Review of antibody Fv variants against a transposase IS200-like domain-containing protein

Target, transposase IS200-like domain-containing protein: MKKTKQGYYKNRHASFLLQYHLVLVTKYRKPVLQNKVDEFIKDYTARYLNSNKCNVIEIESNLDHIHILFETPATINLTNLINGLKTVSARMARQRFKNELSQYYLKPYFWSRSYFIVTISERNAQMVKEYIKNQQD

Starting Fv, with heavy (HC) and light (LC) chains each numbered sequentially: VH: QVQLVQSGAEVKKPGSSVKVSCKASGYLFVVSEMHWVRQAPGQGLEWIGVIFLLFDDTAYNQKFKGRATITADKSTSTAYMELSSLRSEDTAVYYCARQTYIKYSGGQKLTVWGQGTLVTVSS VL: QIQLTQSPSSLSASVGDRVTITCSASSSVTYIYWYQQKPGKAPKAWIYKTSNLQSGVPSRFSGSGSGTDYTLTISSLQPEDFATYYCQQYTQSTRTFGGGTKVEIK

Predicted starting complex, target first:
């Protein structure tokens, strides 16, 4: 996806800016997101989202949860995108960091089942105003 | 701009309760942590507790267990800290402090603090 | 709970001096956070995750350490650095502050 200079995306049929704030939480809120596990999860998350035609704006973690701000194409299935991220990142983390994770989990855990996702309304509202203004010209 | 605006100073008698409010603006309230910290006159910072607004989950400093209650009203973007069974040693400035991790949500640093609320406990 | 001991509790130094503040934890912690507070003002976040400067913090400040021993260093003290500095730890939902180090000029 490529943004226009006005800061929104275009295809033949639409102009859009679809921004989300995603929060993933570790199982039982164990502080597993530190050191190399944290570095791996952030790096994988960025690569995964980019390979699914998303644009990552910001990623930040704090021991037991991770915040991800990203933009998507209009055709994305958010549920499939997020479930894929959780499934693969957890599997790879358990394989690569067995020693680190065994301090916190006896079972093959990593993420809590639930996640939180919300749109970024403040920035979208300003861009919608500018888009409408340009149409009236 | 991210702002935290706290309720005004209060004078309380020993044994009573106080409830301090902290209204947030200019950011996405529900994806943040709201911390409460106090500072007695001439003393250092003392952490009271936190509410994780996303989960309505709280954690407290053991010192305040049973006396402090942290809540929030998401519809008004306001957090509250109530301290009961007040003593003279509870006289302090009470701060709320917001922890977010996404610069985009206000272009701010990881922690933003309210202006403080002086609570004076005297007979 | 983890206790943080800051040393010294206060110091006086001249403009241009190198100043080092220590923060010792009662048991190992992953990260230390530093706050600057000027008289009559709310604290400001200064250093996060041990060594990362908050936006707007001058490069003369640095943080380092691991395990139980952490430091904040000011390479060349400036008049605007007069303040009290607090360290803080964060482990599984709880936070603890150090007692503070007051830095006085001259």
């Amino acid at each position: 996806m490529k943004k226009t200079k006005q800061g929104y995306y275009k295809n033949r049929h639409a102009s859009f800016l679809l921004q989300y704030h995603l929060v993933l939480v570790t199982k039982y809120r164990k502080p597993v997101l530190q050191n190399k596990v944290d570095e791996f999860i952030k790096d994988y998350t960025a690569r995964y989202l980019n390979s699914n035609k998303c644009n990552v704006i910001e990623i930040e973690s704090n021991l037991d949860h991770i915040h991800i701000l990203f933009e998507t194409p209009a055709t994305i299935n958010l549920t499939n995108l997020i479930n894929g991220l959780k499934t693969v990142s957890a599997r790879m983390a358990r394989q690569r960091f067995k020693n680190e994770l065994s301090q916190y989990y006896l079972k093959p855990y990593f993420w809590s089942r639930s996640y939180f996702i919300v749109t970024i309304s403040e920035r979208n509202a300003q861009m919608v105003k500018e888009y409408i203004k340009n149409q009236q010209d | 701009q991210v702002q935290l605006v706290q309720s005004g100073a209060e004078v309380k008698k020993p044994g009573s309760s106080v409830k301090v409010s902290c209204k947030a603006s200019g950011y996405l309230f529900v994806v943040s942590e709201m911390h409460w910290v106090r500072q007695a006159p001439g003393q250092g910072l003392e952490w009271i507790g936190v509410i994780f607004l996303l989960f309505d989950d709280t954690a407290y400093n053991q010192k305040f267990k049973g006396r402090a209650t942290i809540t929030a009203d998401k519809s008004t973007s306001t957090a509250y800290m109530e301290l009961s069974s007040l003593r003279s040693e509870d006289t302090a400035v009470y701060y709320c402090a917001r922890q977010t991790y996404i610069k985009y949500s206000g272009g701010q640093k990881l922690t933003v603090w309210g202006q403080g609320t002086l609570v004076t406990v005297s007979s | 709970q983890i206790q943080l001991t800051q040393s010294p509790s206060s110091l006086s130094a001249s403009v241009g001096d190198r100043v080092t503040i220590t923060c010792s934890a009662s048991s190992s912690v992953t990260y230390i956070y530093w706050y600057q507070q000027k008289p009559g003002k709310a604290p400001k976040a200064w250093i996060y995750k041990t060594s990362n400067l908050q936006s707007g913090v001058p490069s003369r400040f640095s943080g380092s350490g691991s395990g139980t021993d952490y430091t904040l260093t000011i390479s060349s003290l400036q008049p605007e650095d007069f303040a009290t500095y607090y360290c803080q730890q964060y482990t599984q939902s709880t936070r603890t502050f150090g007692g503070g180090t007051k830095v006085e000029i001259k």

All structures and binding outcomes here were predicted by computation, and none was measured.

1. Against the target, the HC Ile102→Leu variant was predicted to perform better than the starting design. In CDR-H3, isoleucine had rested on the target's strand residues His21, Glu58, His67 and Leu69. Leucine kept these and also reached Glu60, suggesting that branching farther from the backbone suited this surface. Elsewhere, HC Phe55 met target Phe116, and HC Gln108 gained a hydrogen bond to the backbone of target Ser61. This variant became the working design.

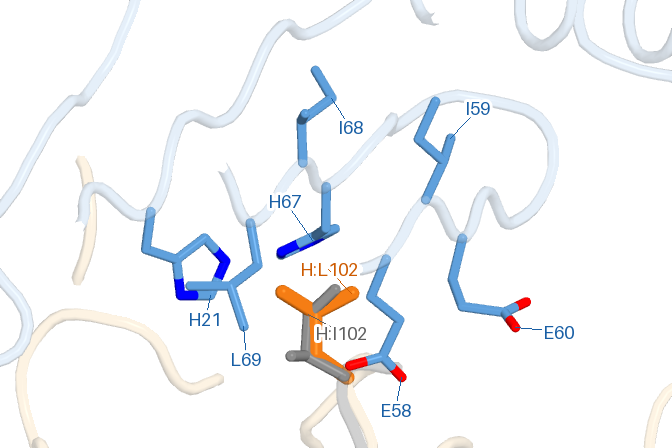
HC Ile102→Leu, with the old side chain gray, the new one orange and target residues blue, including His21, Glu58, Glu60, His67 and Leu69. Only one of the repeated predictions is pictured each time, with dashes for its possible hydrogen bonds; the text goes by what most predictions agree on, which may be fewer bonds.

2. The binder carrying HC Tyr101→Ser fell far below the working design in predicted binding. This CDR-H3 tyrosine had lain against target Asn62 and His67, and with serine the complex could not be modelled reliably. The short side chain probably could not fill the space left by the ring.

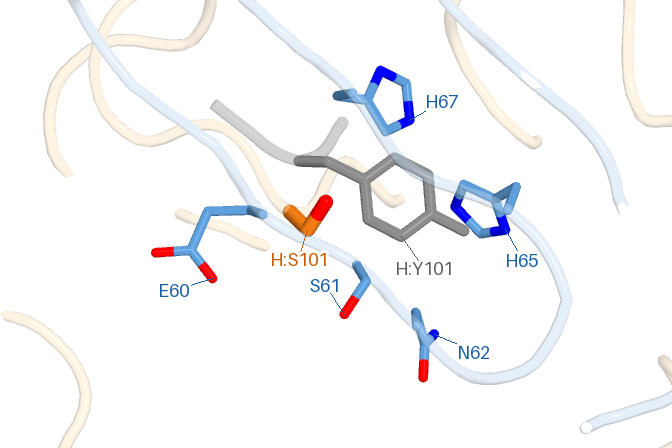
HC Tyr101→Ser beside target Glu60, Ser61, Asn62, His65 and His67.

3. For HC Glu33→His, HC Tyr101→His and HC Gln108→Ser together, the affinity prediction was a steep decline from the working design. Previously, HC Glu33 in CDR-H1 had grazed target His65, HC Tyr101 had covered target Asn62 and His67, and HC Gln108 had bonded to the backbone of target Ser61. No dependable binding arrangement emerged, and the loss could not be assigned to any single replacement.

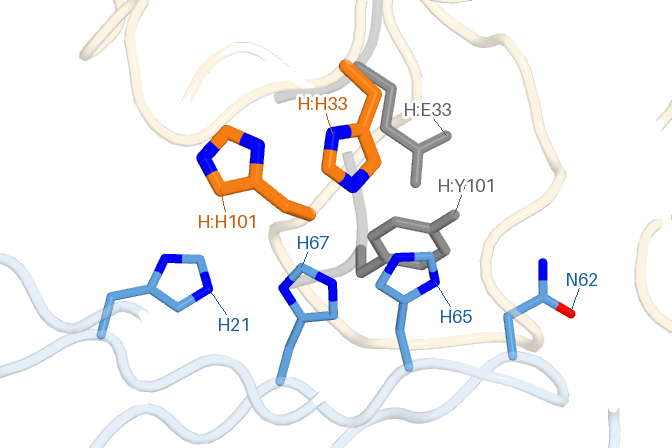
HC Tyr101→His and HC Glu33→His, overlaid on the working design's pose, with target His21, Asn62, His65 and His67.

4. Variant HC Leu102→His was modelled as a severely compromised binder relative to the working design. Leucine had spanned target His21, Glu58, Glu60, His67 and Leu69, whereas histidine left the binder's placement uncertain. Although much of this patch is polar, its rings and side-chain carbons may pack better against an aliphatic group than against a polar imidazole.

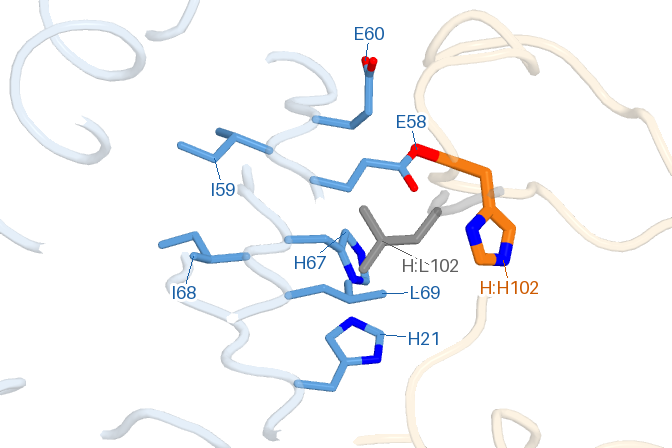
HC Leu102→His among target His21, Glu58, Glu60, His67 and Leu69.

5. With HC Val31→Asp on the binder, predicted binding was down against the working design. Both side chains at this CDR-H1 position leaned on target His21, but the variant lost the hydrogen bond from HC Gln108 to the target's Ser61 backbone. The local contact did not explain the decline, though partly burying a charge may have carried a cost.

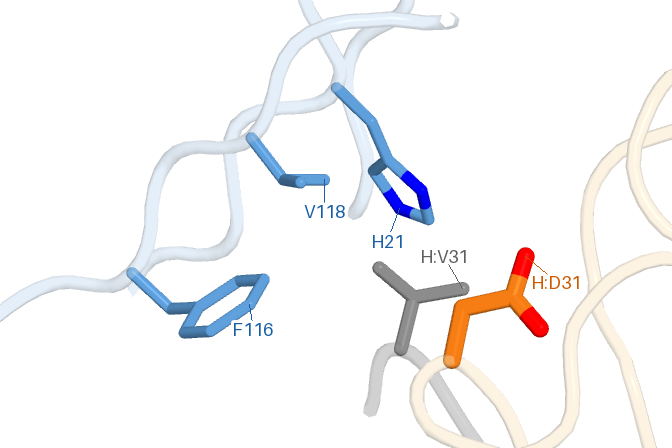
HC Val31→Asp near target His21, Phe116 and Val118.

6. Computed affinity following HC Tyr101→Thr turned out far lower than the working design's. Tyrosine's packing against target Asn62 and His67 gave way to a complex too uncertain to interpret. As with serine, a hydroxyl on a short side chain appeared to be no substitute for the ring's reach and bulk.

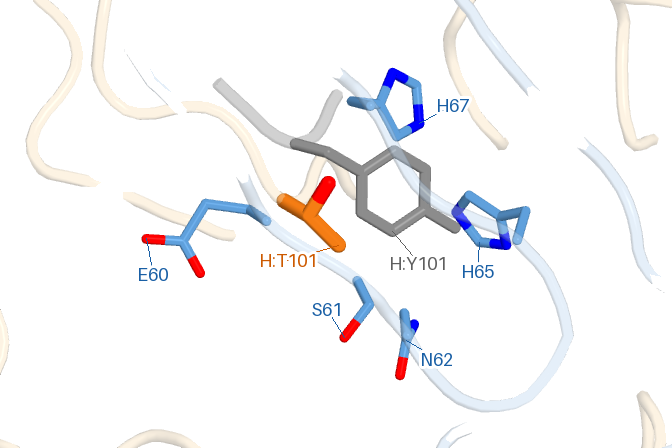
HC Tyr101→Thr beside target Glu60, Ser61, Asn62, His65 and His67.

7. The HC Leu102→Phe variant was predicted to perform worse against the target than the working design. Phenylalanine retained target His21, Glu58, His67 and Leu69 but traded Glu60 for Ile68. Meanwhile HC Phe55 left target Phe116, HC Tyr101 stopped packing against target Asn62, and HC Tyr104 lost its hydrogen bond to target His21. The larger ring seemed to fit only by displacing other parts of the interface.

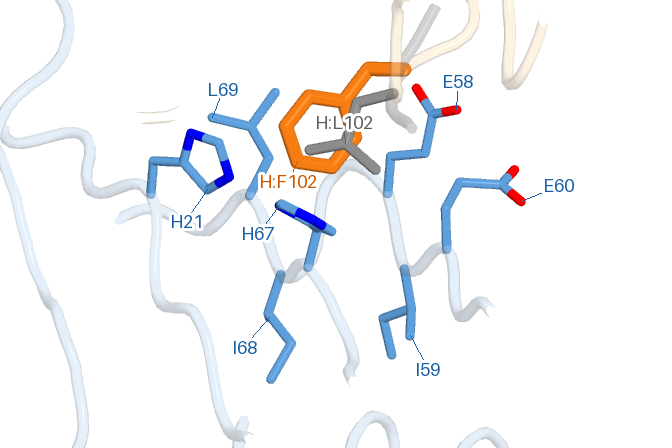
HC Leu102→Phe among target His21, Glu58, Glu60, His67, Ile68 and Leu69.

8. The binder carrying HC Leu54→Pro, HC Tyr101→Leu and HC Tyr104→Gly outperformed the working design in predicted binding. In CDR-H2, proline preserved leucine's contacts with target Val23 and Phe116. HC Leu101 kept target Asn62 and His67 and added Glu60 and Ser61. HC Tyr104 had hydrogen-bonded to target His21 and rested on His21, Leu69 and Ile120, while glycine instead bonded through its backbone to target Glu58. HC Phe52 also gained target Val25, and HC Gln108 lost its bond to target Ser61. No replacement could be credited alone, and all three passed into the new working design.

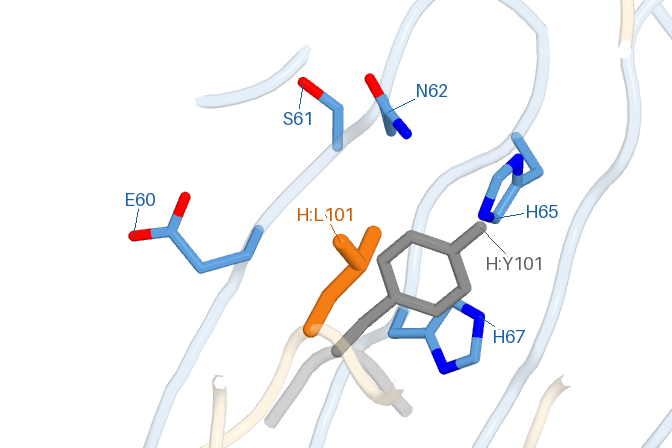
HC Tyr101→Leu beside target Glu60, Ser61, Asn62, His65 and His67.

9. For HC Pro54→Met, LC Thr30→Asp and LC Tyr90→Met, the affinity prediction was a large drop from the working design. The proline had sat on target Val23 and Phe116. LC Thr30 in CDR-L1 had hydrogen-bonded to target Gln34 and touched Leu63, and LC Tyr90 in CDR-L3 had lain against target Asn62 and Leu63. The variant could not be placed with confidence, so it remained unclear which change mattered.

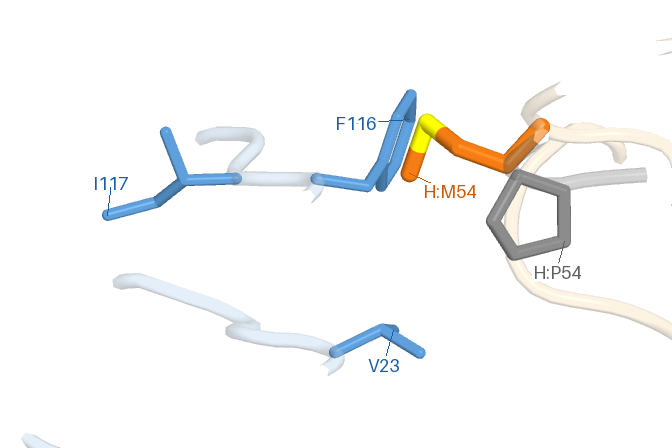
HC Pro54→Met, overlaid on the working design's pose, with target Val23, Phe116 and Ile117.

10. The variant combining HC Lys103→Tyr, LC Tyr90→Ala and LC Ser93→Gly behaved in the prediction as a much weaker binder than the working design. The backbone hydrogen bond from HC Lys103 to target Glu58 disappeared, and the new tyrosine only brushed Glu58 and Leu69. LC Ala90 reduced the packing on target Asn62 and Leu63 to a faint touch on Leu63. LC Gly93 lost serine's hydrogen bond to target Asp64 and found no lasting partner. These losses plausibly added up, but their shares were unknown.

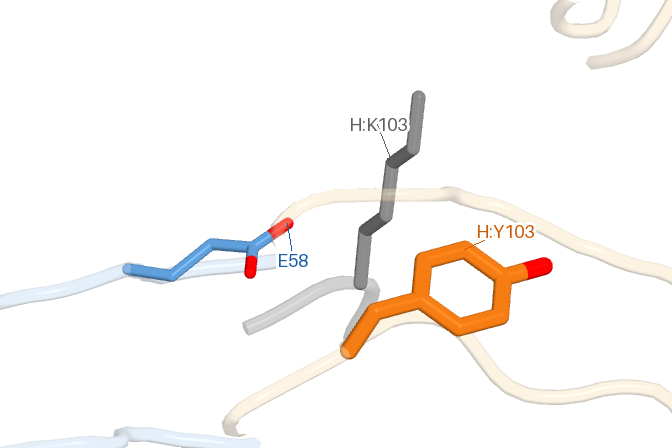
HC Lys103→Tyr next to target Glu58.

11. With HC Gln99→Asn, modelled binding fell below that of the working design. Either amide at this CDR-H3 position only skimmed target Asn62, so direct contact offered little explanation. However, packing was lost between HC Pro54 and target Val23, and between LC Tyr90 and target Asn62. The longer glutamine may have helped to position the surrounding loops.

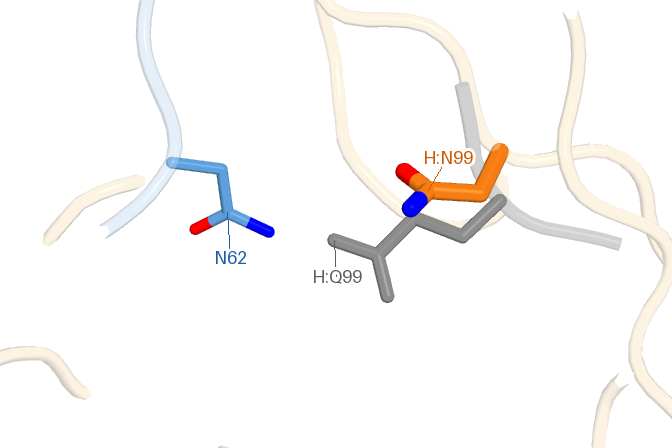
HC Gln99→Asn next to target Asn62.

12. Predicted affinity following LC Tyr90→Glu was essentially unchanged from the working design. Glutamate stayed against target Leu63 and replaced tyrosine's packing on target Asn62 with a hydrogen bond, apparently an even exchange. An aromatic ring therefore seemed dispensable here, but the working design kept its tyrosine.

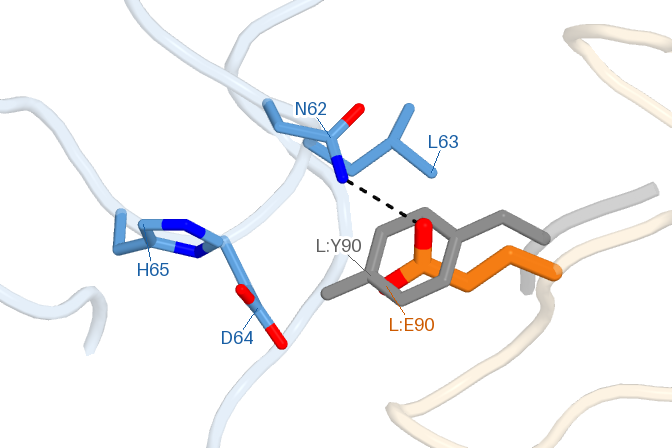
LC Tyr90→Glu beside target Asn62, Leu63, Asp64 and His65.

13. Against the target, the HC Leu101→Ser variant was computed to perform far worse than the working design. Leucine had touched target Glu60, Ser61, Asn62 and His67, whereas serine made no consistent contact. Hydrogen bonds from the HC Lys103 backbone to target Glu58 and from LC Thr30 to target Gln34 also vanished. HC Gln108 reached target Asn62, and LC Lys49 moved away from the like-charged target Lys42, but these changes did not compensate. Bulk at HC position 101 again seemed to steady the wider interface.

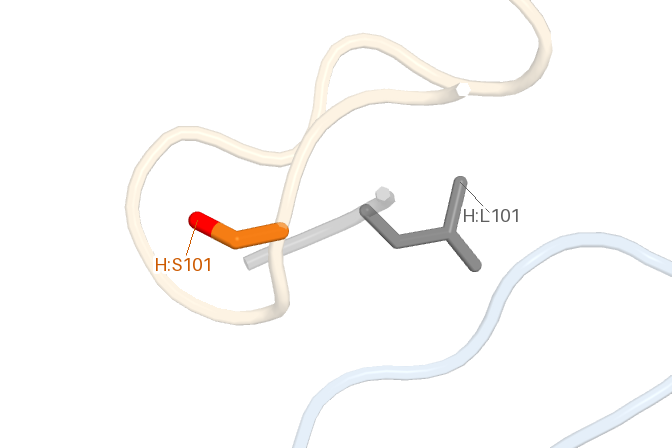
HC Leu101→Ser, with the earlier binder overlaid on the new pose and no target residue near enough to draw.

14. The binder carrying HC Leu101→Tyr surpassed the working design in predicted binding. Tyrosine gave up target Glu60 and Ser61, kept Asn62 and His67, and added packing against His65 and a hydrogen bond to Asn62. HC Ser105 gained a hydrogen bond to target His21, while HC Val31 lost contact with target Phe116. A ring with a polar tip probably suited this site better than leucine did. This implied that the gain in variant 8 had come from HC Pro54, HC Gly104 or both. The variant became the working design.

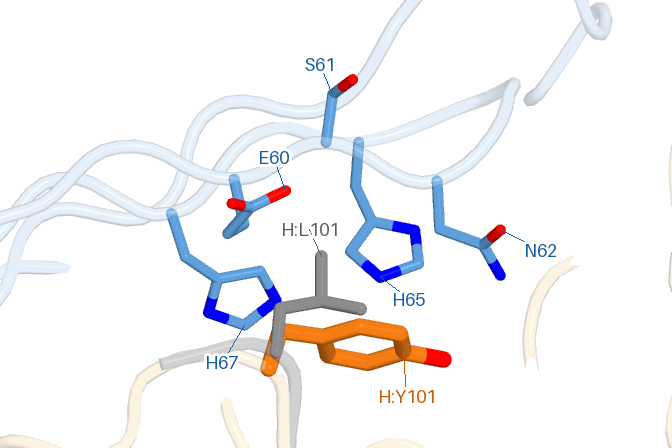
HC Leu101→Tyr beside target Glu60, Ser61, Asn62, His65 and His67.

15. For LC Gln92→Gly, the affinity prediction was a decline from the working design. The CDR-L3 glutamine had made no stable target contact, and glycine scarcely reached target Asp64. The losses lay on the other chain, where HC Phe52 left target Val25 and HC Pro54 left target Val23. A more flexible loop may have shifted how the Fv sat, although the contacts did not establish this.

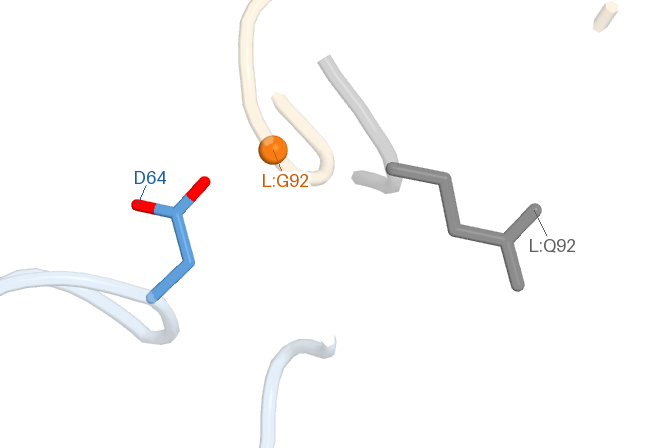
LC Gln92→Gly next to target Asp64.

16. The variant with HC Phe52→Gln, HC Phe55→Ile and HC Lys103→Asn was modelled as a far poorer binder than the working design. In CDR-H2, HC Phe52 had engaged target Val25, Arg29 and His65, and HC Phe55 had covered target Val25, Ser114, Tyr115 and Phe116. The HC Lys103 backbone had bonded to target Glu58. No trustworthy complex was obtained. Loss of aromatic packing was a plausible cause, but it could not be separated from the lysine replacement.

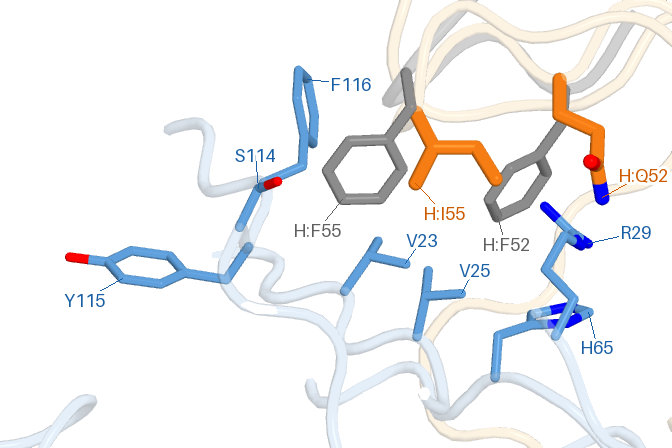
HC Phe55→Ile and HC Phe52→Gln, overlaid on the working design's pose, with target Val25, Arg29, His65, Tyr115 and Phe116.

The best design overall was variant 14, which differed from the start by HC Leu54→Pro, HC Ile102→Leu and HC Tyr104→Gly. It was predicted to bind far better than the start, with a confidently modelled interface.

Its sequence: VH: QVQLVQSGAEVKKPGSSVKVSCKASGYLFVVSEMHWVRQAPGQGLEWIGVIFLPFDDTAYNQKFKGRATITADKSTSTAYMELSSLRSEDTAVYYCARQTYLKGSGGQKLTVWGQGTLVTVSS VL: QIQLTQSPSSLSASVGDRVTITCSASSSVTYIYWYQQKPGKAPKAWIYKTSNLQSGVPSRFSGSGSGTDYTLTISSLQPEDFATYYCQQYTQSTRTFGGGTKVEIK

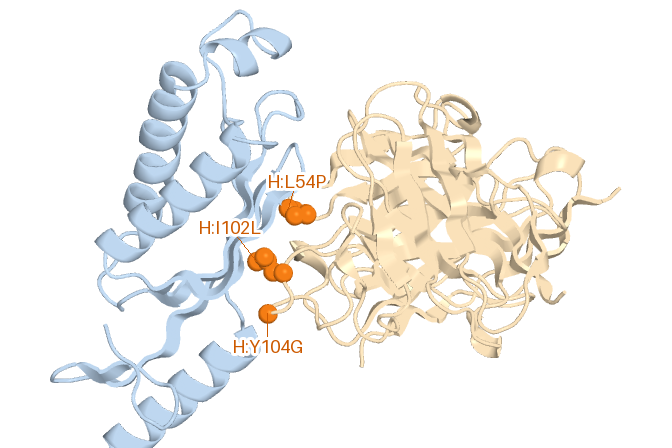
The whole final complex, with the target pale blue, the binder pale orange and side chains that differ from the start as orange spheres.

The predictions favored a binder whose CDR-H3 lay closely against the target's strands. At HC position 101 they preferred tyrosine, hydrogen-bonded to target Asn62 and packed against His65 and His67, with leucine a weaker alternative. At HC position 102 they preferred leucine over isoleucine, phenylalanine and histidine for the surface around target His21, Glu58, Glu60, His67 and Leu69. In the best model, the backbones of HC Lys103 and Gly104 bonded to target Glu58, and HC Ser105 bonded to target His21.

Around this core, the favored model placed nonpolar HC Val30 and Val31 over target His21, Phe116 and Val118. HC Phe52, Pro54 and Phe55 covered the hydrophobic patch of target Val23, Val25 and Phe116, though none of the three was tested alone. Salt bridges joined HC Asp57 to target Arg29 and LC Lys49 to target Glu60, the latter despite nearby target Lys42. LC Thr30, Tyr31 and Tyr90 gathered around target Leu63, with the threonine bonding to target Gln34. LC position 90 accepted either tyrosine or glutamate, each able to reach target Leu63 and hydrogen-bond to Asn62.

Among single replacements, the predictions weighed most heavily against small polar residues at HC position 101 and histidine at HC position 102. They also disfavored phenylalanine at HC position 102, aspartate at HC position 31, and the shortening of HC Gln99 to asparagine or LC Gln92 to glycine, even though those glutamines made little or no contact with the target.